The binder covers a patch of a carbonic anhydrase from an unclassified Candidatus Hydrogenedentes bacterium. The patch consists mainly of a loop containing prolines and a histidine, a neighboring polar loop, and the charged helix ends that lead into them.

Target sequence: MPTSTFACMINCMDGRVQEAVIRHLKARLGVDFVDAVTEPGPIAHLSKGASVWVDNIKACTDVSVEKHNAKALAIVGHFDCAGNPVSKEEQVKQLHQSVQVLKEWYPHLPIYALWVNEQLEVEEIVS

The starting design is an 81-residue minibinder: GKKKKLSANERRLKRFLRYEKKYKGNPEGYYYIARAGYKLMKHAFSKKEKKEVYRETPKNPEDVQKKYAEAVLKVYRKYYQ

In silico complex, binder last:
Amino acid sequence: MPTSTFACMINCMDGRVQEAVIRHLKARLGVDFVDAVTEPGPIAHLSKGASVWVDNIKACTDVSVEKHNAKALAIVGHFDCAGNPVSKEEQVKQLHQSVQVLKEWYPHLPIYALWVNEQLEVEEIVS
Amino acid sequence: GKKKKLSANERRLKRFLRYEKKYKGNPEGYYYIARAGYKLMKHAFSKKEKKEVYRETPKNPEDVQKKYAEAVLKVYRKYYQ
């Protein structure tokens, strides 16, 4: 059996946006599986600096990177996020800030910033 | 003579250099070079050296693994040779 390949998404826990992001990453990257690190509004926490939420995100993401050899990371915002009830423009700002945090943790990995719209379509956010 | 056991960082360095030699020029191989470089940098580089590597990290995800691997090698050669 060939070795399975992984990517890792850091996504909201919102059930509406799981399948769209996983499908996007599999198509975009050609990976077999997508690990899910979830909590309400992770980009709000990552953009604010140190916290227990950020520590937990790092601990979970470290497992994907170290044990599954994740080839890439995605960081995800989305419409109508209960844990982060701000405009898309503010979420894009938070996404850019979150990418910088993730680059410091995993400078060797490509990092994709994603936003899921009301039609459950994934938009790649260019920094 | 006597056989000297390598330190963990010496082993990380040897692995990084071996993978660089084995996979350089192979587009799909740069992930392995970059991963070995990350372990070397994480455990062996000073804060200043890590910042130098970060400064050279590209914004384009398509090139990150190759450019990161090159940056680690460049900083290694600058400070450790």

At the outset, binder residues Y38, M41, Y54, P61, V64, Q65 and Y68 gather around the target's P107 to P110 stretch, while Y31 and R35 hydrogen-bond to the target's N69. All structures and binding outcomes here are computed, not measured. Each step makes one or two swaps in the baseline, the best design up to that point.

## Step 1: Y31F/Y68E

Against the target, the Y31F/Y68E variant is predicted to perform worse than the baseline. Phenylalanine lacks the hydroxyl that bonds binder Y31 to the backbone of target N69, and glutamate replaces the ring lying against target P107 and H108 with a charge. No reliable binding pose emerges, and either swap could be responsible.

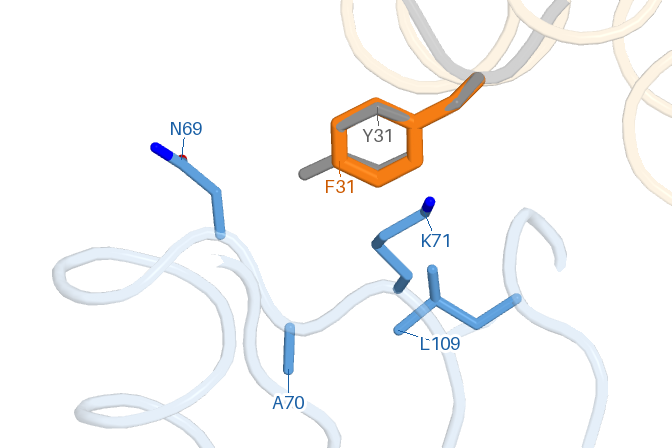
Y31F, laid onto the earlier design's pose near target N69, A70 and K71, with the old side chain gray, the new one orange and target residues blue. Dashes in these pictures mark polar contacts in a single prediction; the text goes by what most predictions agree on, which may be fewer bonds.

## Step 2: Y31N/Y54R

The Y31N/Y54R variant is expected to gain affinity for the target. Binder R54 keeps the tyrosine's contact with target P107 and its hydrogen bond to the backbone of target E104, and adds packing and a salt bridge with that glutamate. The smaller N31 only grazes the target's N69 loop, while binder R35 gains a bond to the backbone of target E66. The new charge pair is a plausible cause, though neither swap is tested alone. Both enter the baseline.

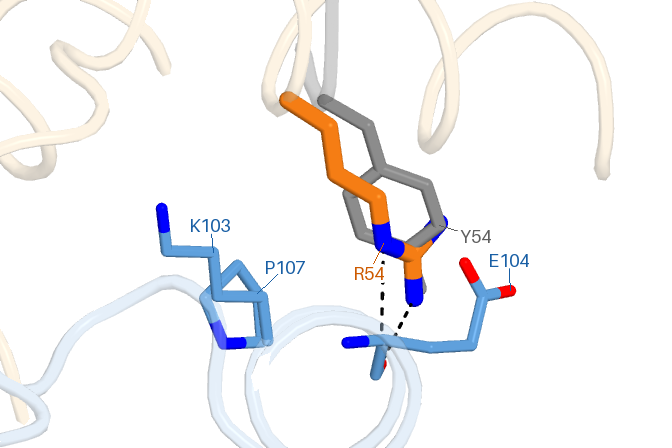
Y54R beside target K103, E104 and P107.

## Step 3: N31Y/V64Y

Let's talk about N31Y/V64Y. It hurts predicted binding, leaving no dependable pose. Binder V64 nestles against target H108, L109 and P110, where a tyrosine may be too bulky. Restoring tyrosine at binder position 31 could also contribute.

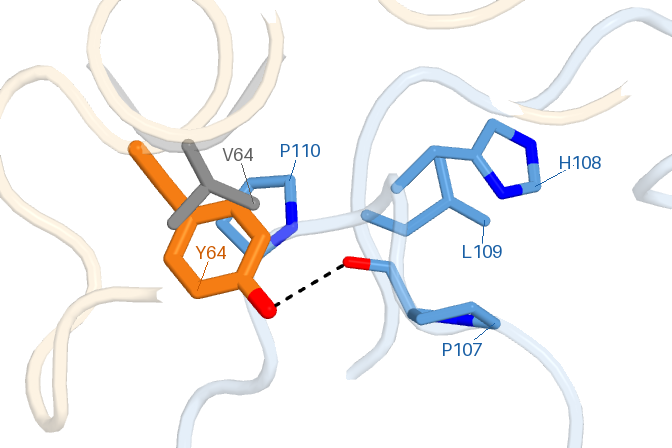
V64Y beside target H108, L109 and P110.

## Step 4: Y38F/E62Q

Carrying Y38F/E62Q, the binder forms a modelled interaction that roughly matches the baseline's. Binder F38 meets target P107 and H108 just as the tyrosine does, suggesting that the ring matters more than its hydroxyl here. Binder position 62 has no lasting hold on the target in either form. The baseline stays.

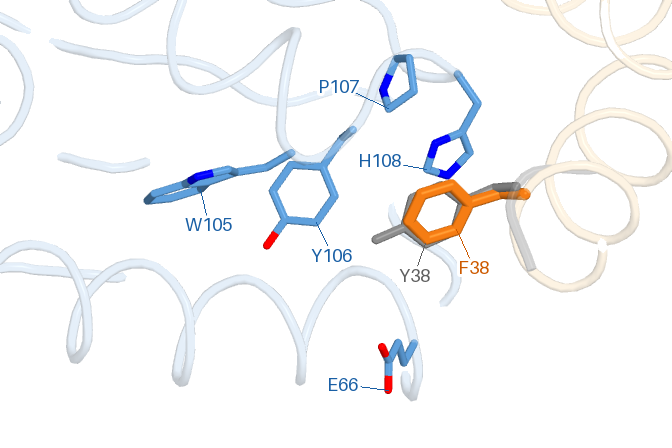
Y38F beside target Y106, P107 and H108.

## Step 5: Y32I

Benchmarked against the baseline, Y32I ranks about equally for predicted binding. Neither side chain engages the target consistently, which probably explains the tolerance. Binder R35 loses its bond to target E66, and binder V64 its contact with target P110, at no evident cost. The swap is not kept.

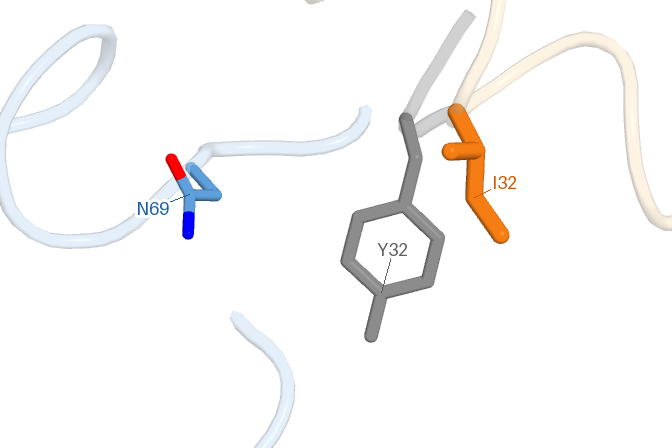
Y32I with target N69.

## Step 6: K42Y/R54A

Here K42Y/R54A is examined. Computed binding is diminished, and the binder cannot be placed with confidence. The swaps remove the positive charges that pair binder K42 with target E66 and binder R54 with target E104. Losing these anchors is a likely explanation, but their shares cannot be separated.

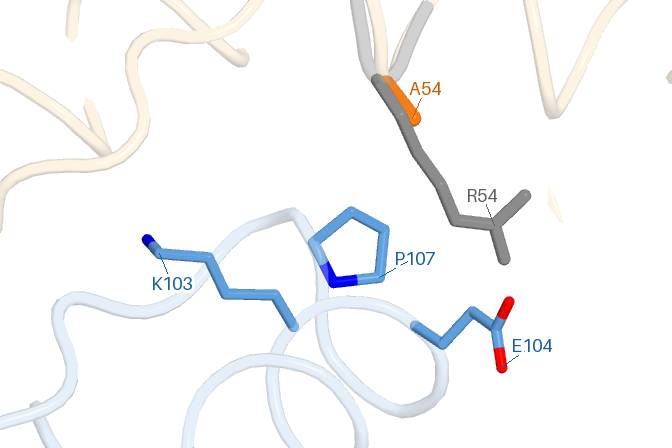
R54A beside target K103, E104 and P107.

## Step 7: N31Y/Y68L

Against the target, the N31Y/Y68L variant is predicted to perform far worse than the baseline, with no settled pose. Leucine keeps binder position 68 hydrophobic but offers no flat ring to target P107 and H108. Because N31Y is again present, the loss cannot be assigned to leucine alone.

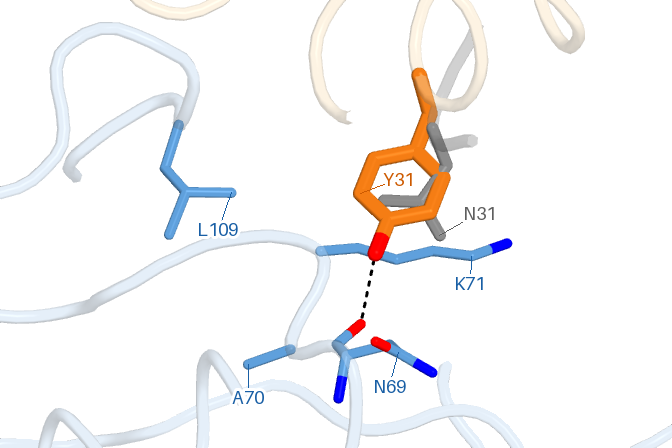
N31Y beside target N69, A70 and K71.

## Step 8: Q65H

The Q65H variant is expected to lose much of its affinity. Binder Q65 rests against target P110, and a rigid histidine ring may not fit where the flexible glutamine does. Without a trustworthy pose for the variant, this remains an inference.

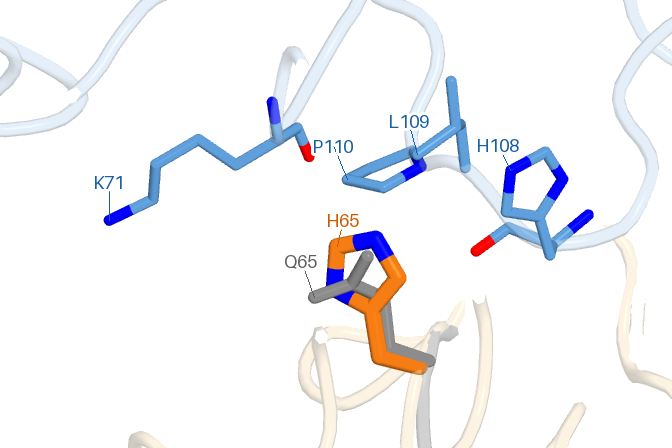
Q65H, laid onto the earlier design's pose near target K71, L109 and P110.

## Step 9: A34S/Q65N

Let's talk about A34S/Q65N. It hurts binding in the prediction, and no convincing pose is found. Serine adds a polar group where binder A34 brushes target H108, while asparagine shortens the side chain that reaches target P110. Either could disturb the fit.

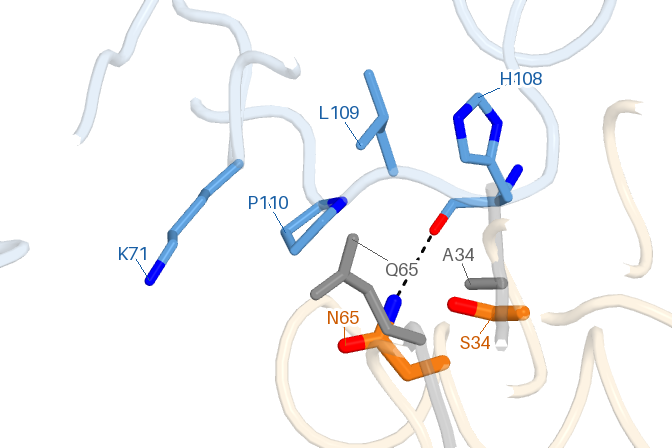
Q65N and A34S with target K71, H108, L109 and P110.

## Step 10: Y68Q

Carrying Y68Q, the binder forms a modelled interaction far weaker than the baseline's, and its placement becomes uncertain. This swap isolates binder position 68. Proline and histidine rings stack well with aromatic side chains, so target P107 and H108 probably need a ring here, in keeping with the earlier glutamate and leucine variants.

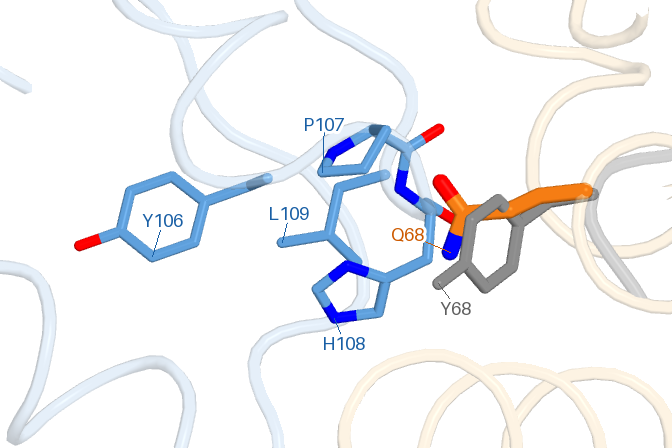
Y68Q, laid onto the earlier design's pose near target P107 and H108.

## Step 11: Q65N

Benchmarked against the baseline, Q65N ranks far lower for predicted binding and yields no reliable pose. It therefore does harm without A34S. Asparagine keeps the amide but is one carbon shorter. Taken with the histidine result, this suggests that glutamine's reach and flexibility matter beside target P110.

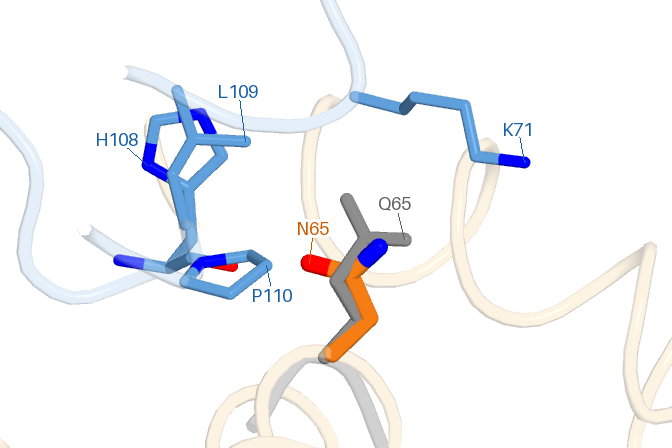
Q65N, laid onto the earlier design's pose near target K71, L109 and P110.

## Step 12: R35L

Here R35L is examined. Computed binding is enhanced. Leucine gives up the arginine's hydrogen bond to the backbone of target E66 but stays against target N69. Nearby, binder N31 now hydrogen-bonds to target N69, binder A34 closes on target H108, and binder Y38 reaches target E66, although binder P61 leaves target Y112. A compact, nonpolar side chain may let this helix seat more snugly. R35L joins the baseline.

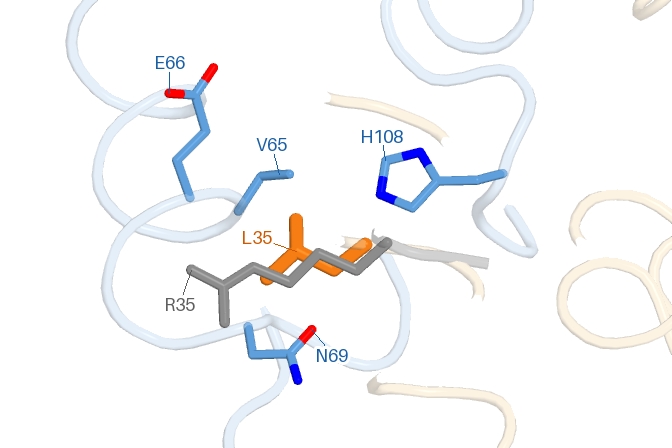
R35L beside target V65, E66, N69 and H108.

## Step 13: Y68F

Against the target, the Y68F variant is predicted to perform better than the baseline. Phenylalanine keeps the ring against target P107 and H108 and sheds only the hydroxyl, which may be a burden in a sheltered spot with no bonding partner. Binder M41 gains contact with target P107, while the backbone of binder K59 loses a hydrogen bond to target K103. Y68F is carried forward.

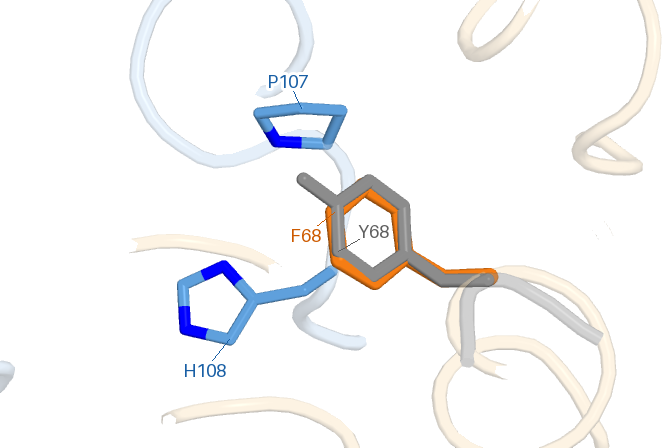
Y68F beside target P107 and H108.

## Step 14: Y38L

The Y38L variant is expected to lose affinity. Binder Y38 spans target E66, Y106, P107 and H108, whereas leucine reaches only P107 and H108. The salt bridge from binder K42 to target E66 also disappears, as does the contact of binder M41 with target P107. Since the earlier phenylalanine variant holds level, a broad aromatic face seems to be what counts.

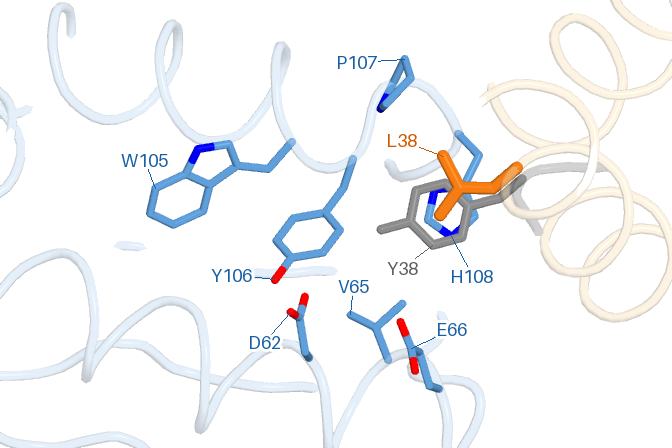
Y38L beside target E66, Y106, P107 and H108.

## Step 15: M41E/T57V

Let's talk about M41E/T57V. It helps predicted binding. Binder E41 only skims target P107, where methionine makes fuller contact, and position 57 stays at the fringe of that proline. Binder K59 regains its backbone bond to target K103 and binder P61 returns to target Y112, though binder R54 loses packing against target E104. The swapped residues' own contacts do not explain the gain, and neither can be credited alone. Both enter the baseline.

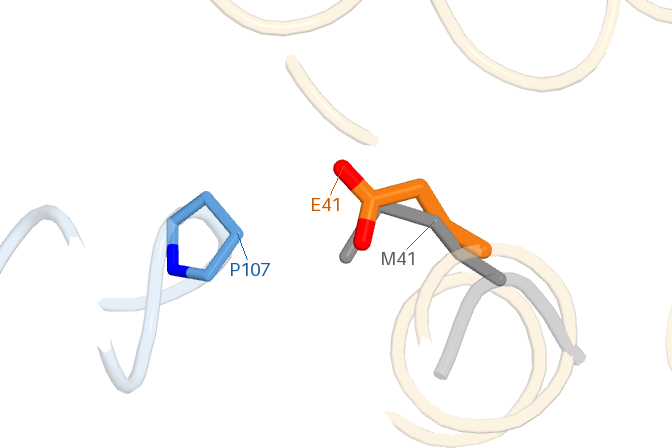
M41E beside target P107.

## Step 16: K42E

Carrying K42E, the binder forms a modelled interaction weaker than the baseline's. Binder K42 pairs with target E66 but also sits near the like charge of target K58. Glutamate engages neither consistently, and binder Q65 slips off target P110. The attraction to E66 apparently outweighs any repulsion from K58.

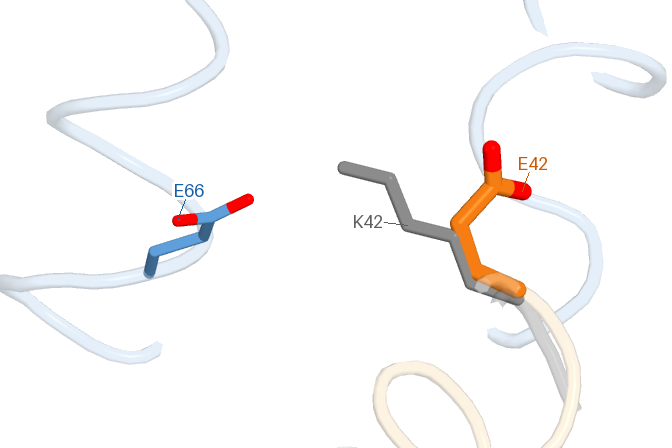
K42E beside target E66.

## Step 17: N31Q/Y38E

Benchmarked against the baseline, N31Q/Y38E ranks far lower for predicted binding. Binder Q31 preserves the hydrogen bond to target N69, but binder E38 retains only target H108 from the tyrosine's broad footprint. Binder L35 loses target N69, and binder K42 loses target E66. New salt bridges, from binder K39 to target E66 and binder E62 to target R28, do not compensate. The missing ring is the likelier cause, given Y38L, though this pair cannot prove it.

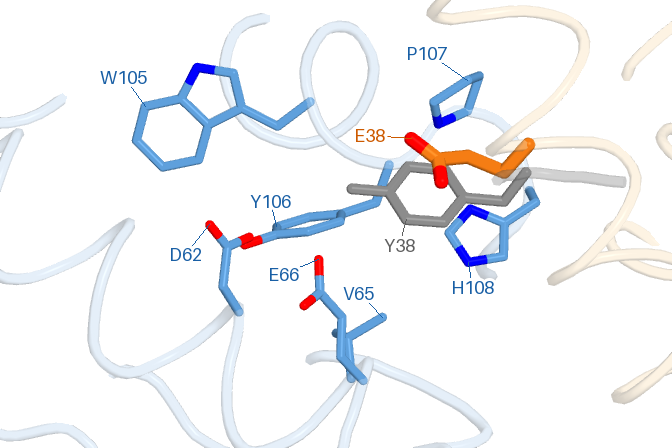
Y38E beside target E66, Y106, P107 and H108.

## Step 18: A34D

Here A34D is examined. Computed binding is sharply diminished. Aspartate still touches target H108, and binder P61 even gains contact with target P110, so the contacts alone do not explain the drop. One possibility is the cost of stripping water from a charged group in a space suited to alanine.

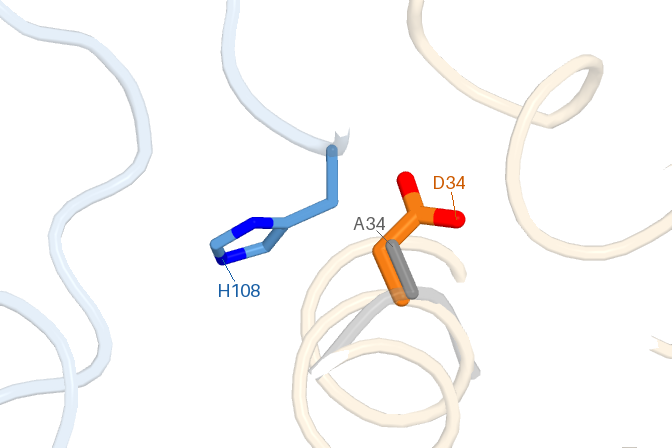
A34D beside target H108.

## What this target wants

The best design is the one from step 15. It carries Y31N, R35L, M41E, Y54R, T57V and Y68F, and is predicted to bind far better than the start, with a confidently modelled interface.

Final sequence: GKKKKLSANERRLKRFLRYEKKYKGNPEGYNYIALAGYKLEKHAFSKKEKKEVRREVPKNPEDVQKKFAEAVLKVYRKYYQ

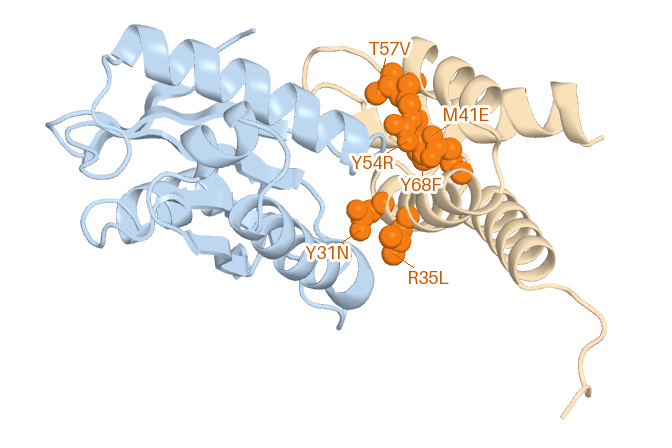
The whole final complex, with the target pale blue, the binder pale orange and side chains that differ from the start as orange spheres.

The predictions favor aromatic rings at binder positions 38 and 68, facing target P107 and H108. Phenylalanine does best among the residues tried at 68, while tyrosine or apparently phenylalanine serves at 38. Around them, the favored residues are alanine at binder 34 against target H108, glutamine at binder 65 against target P110 and, less certainly, valine at binder 64.

Toward the edges, the predictions favor leucine at binder 35 beside target N69, and lysine at binder 42 opposite target E66. Arginine at binder 54 pairs with target E104 and asparagine at binder 31 bonds to target N69, although these two, like E41 and V57, are supported only in combination.

The binder changes to avoid, by these predictions, are removing either aromatic ring, putting an acidic residue at 34 or 42, and shortening or stiffening the side chain at 65. Extra salt bridges elsewhere are not expected to rescue a design that loses its fit around the target's P107 and H108.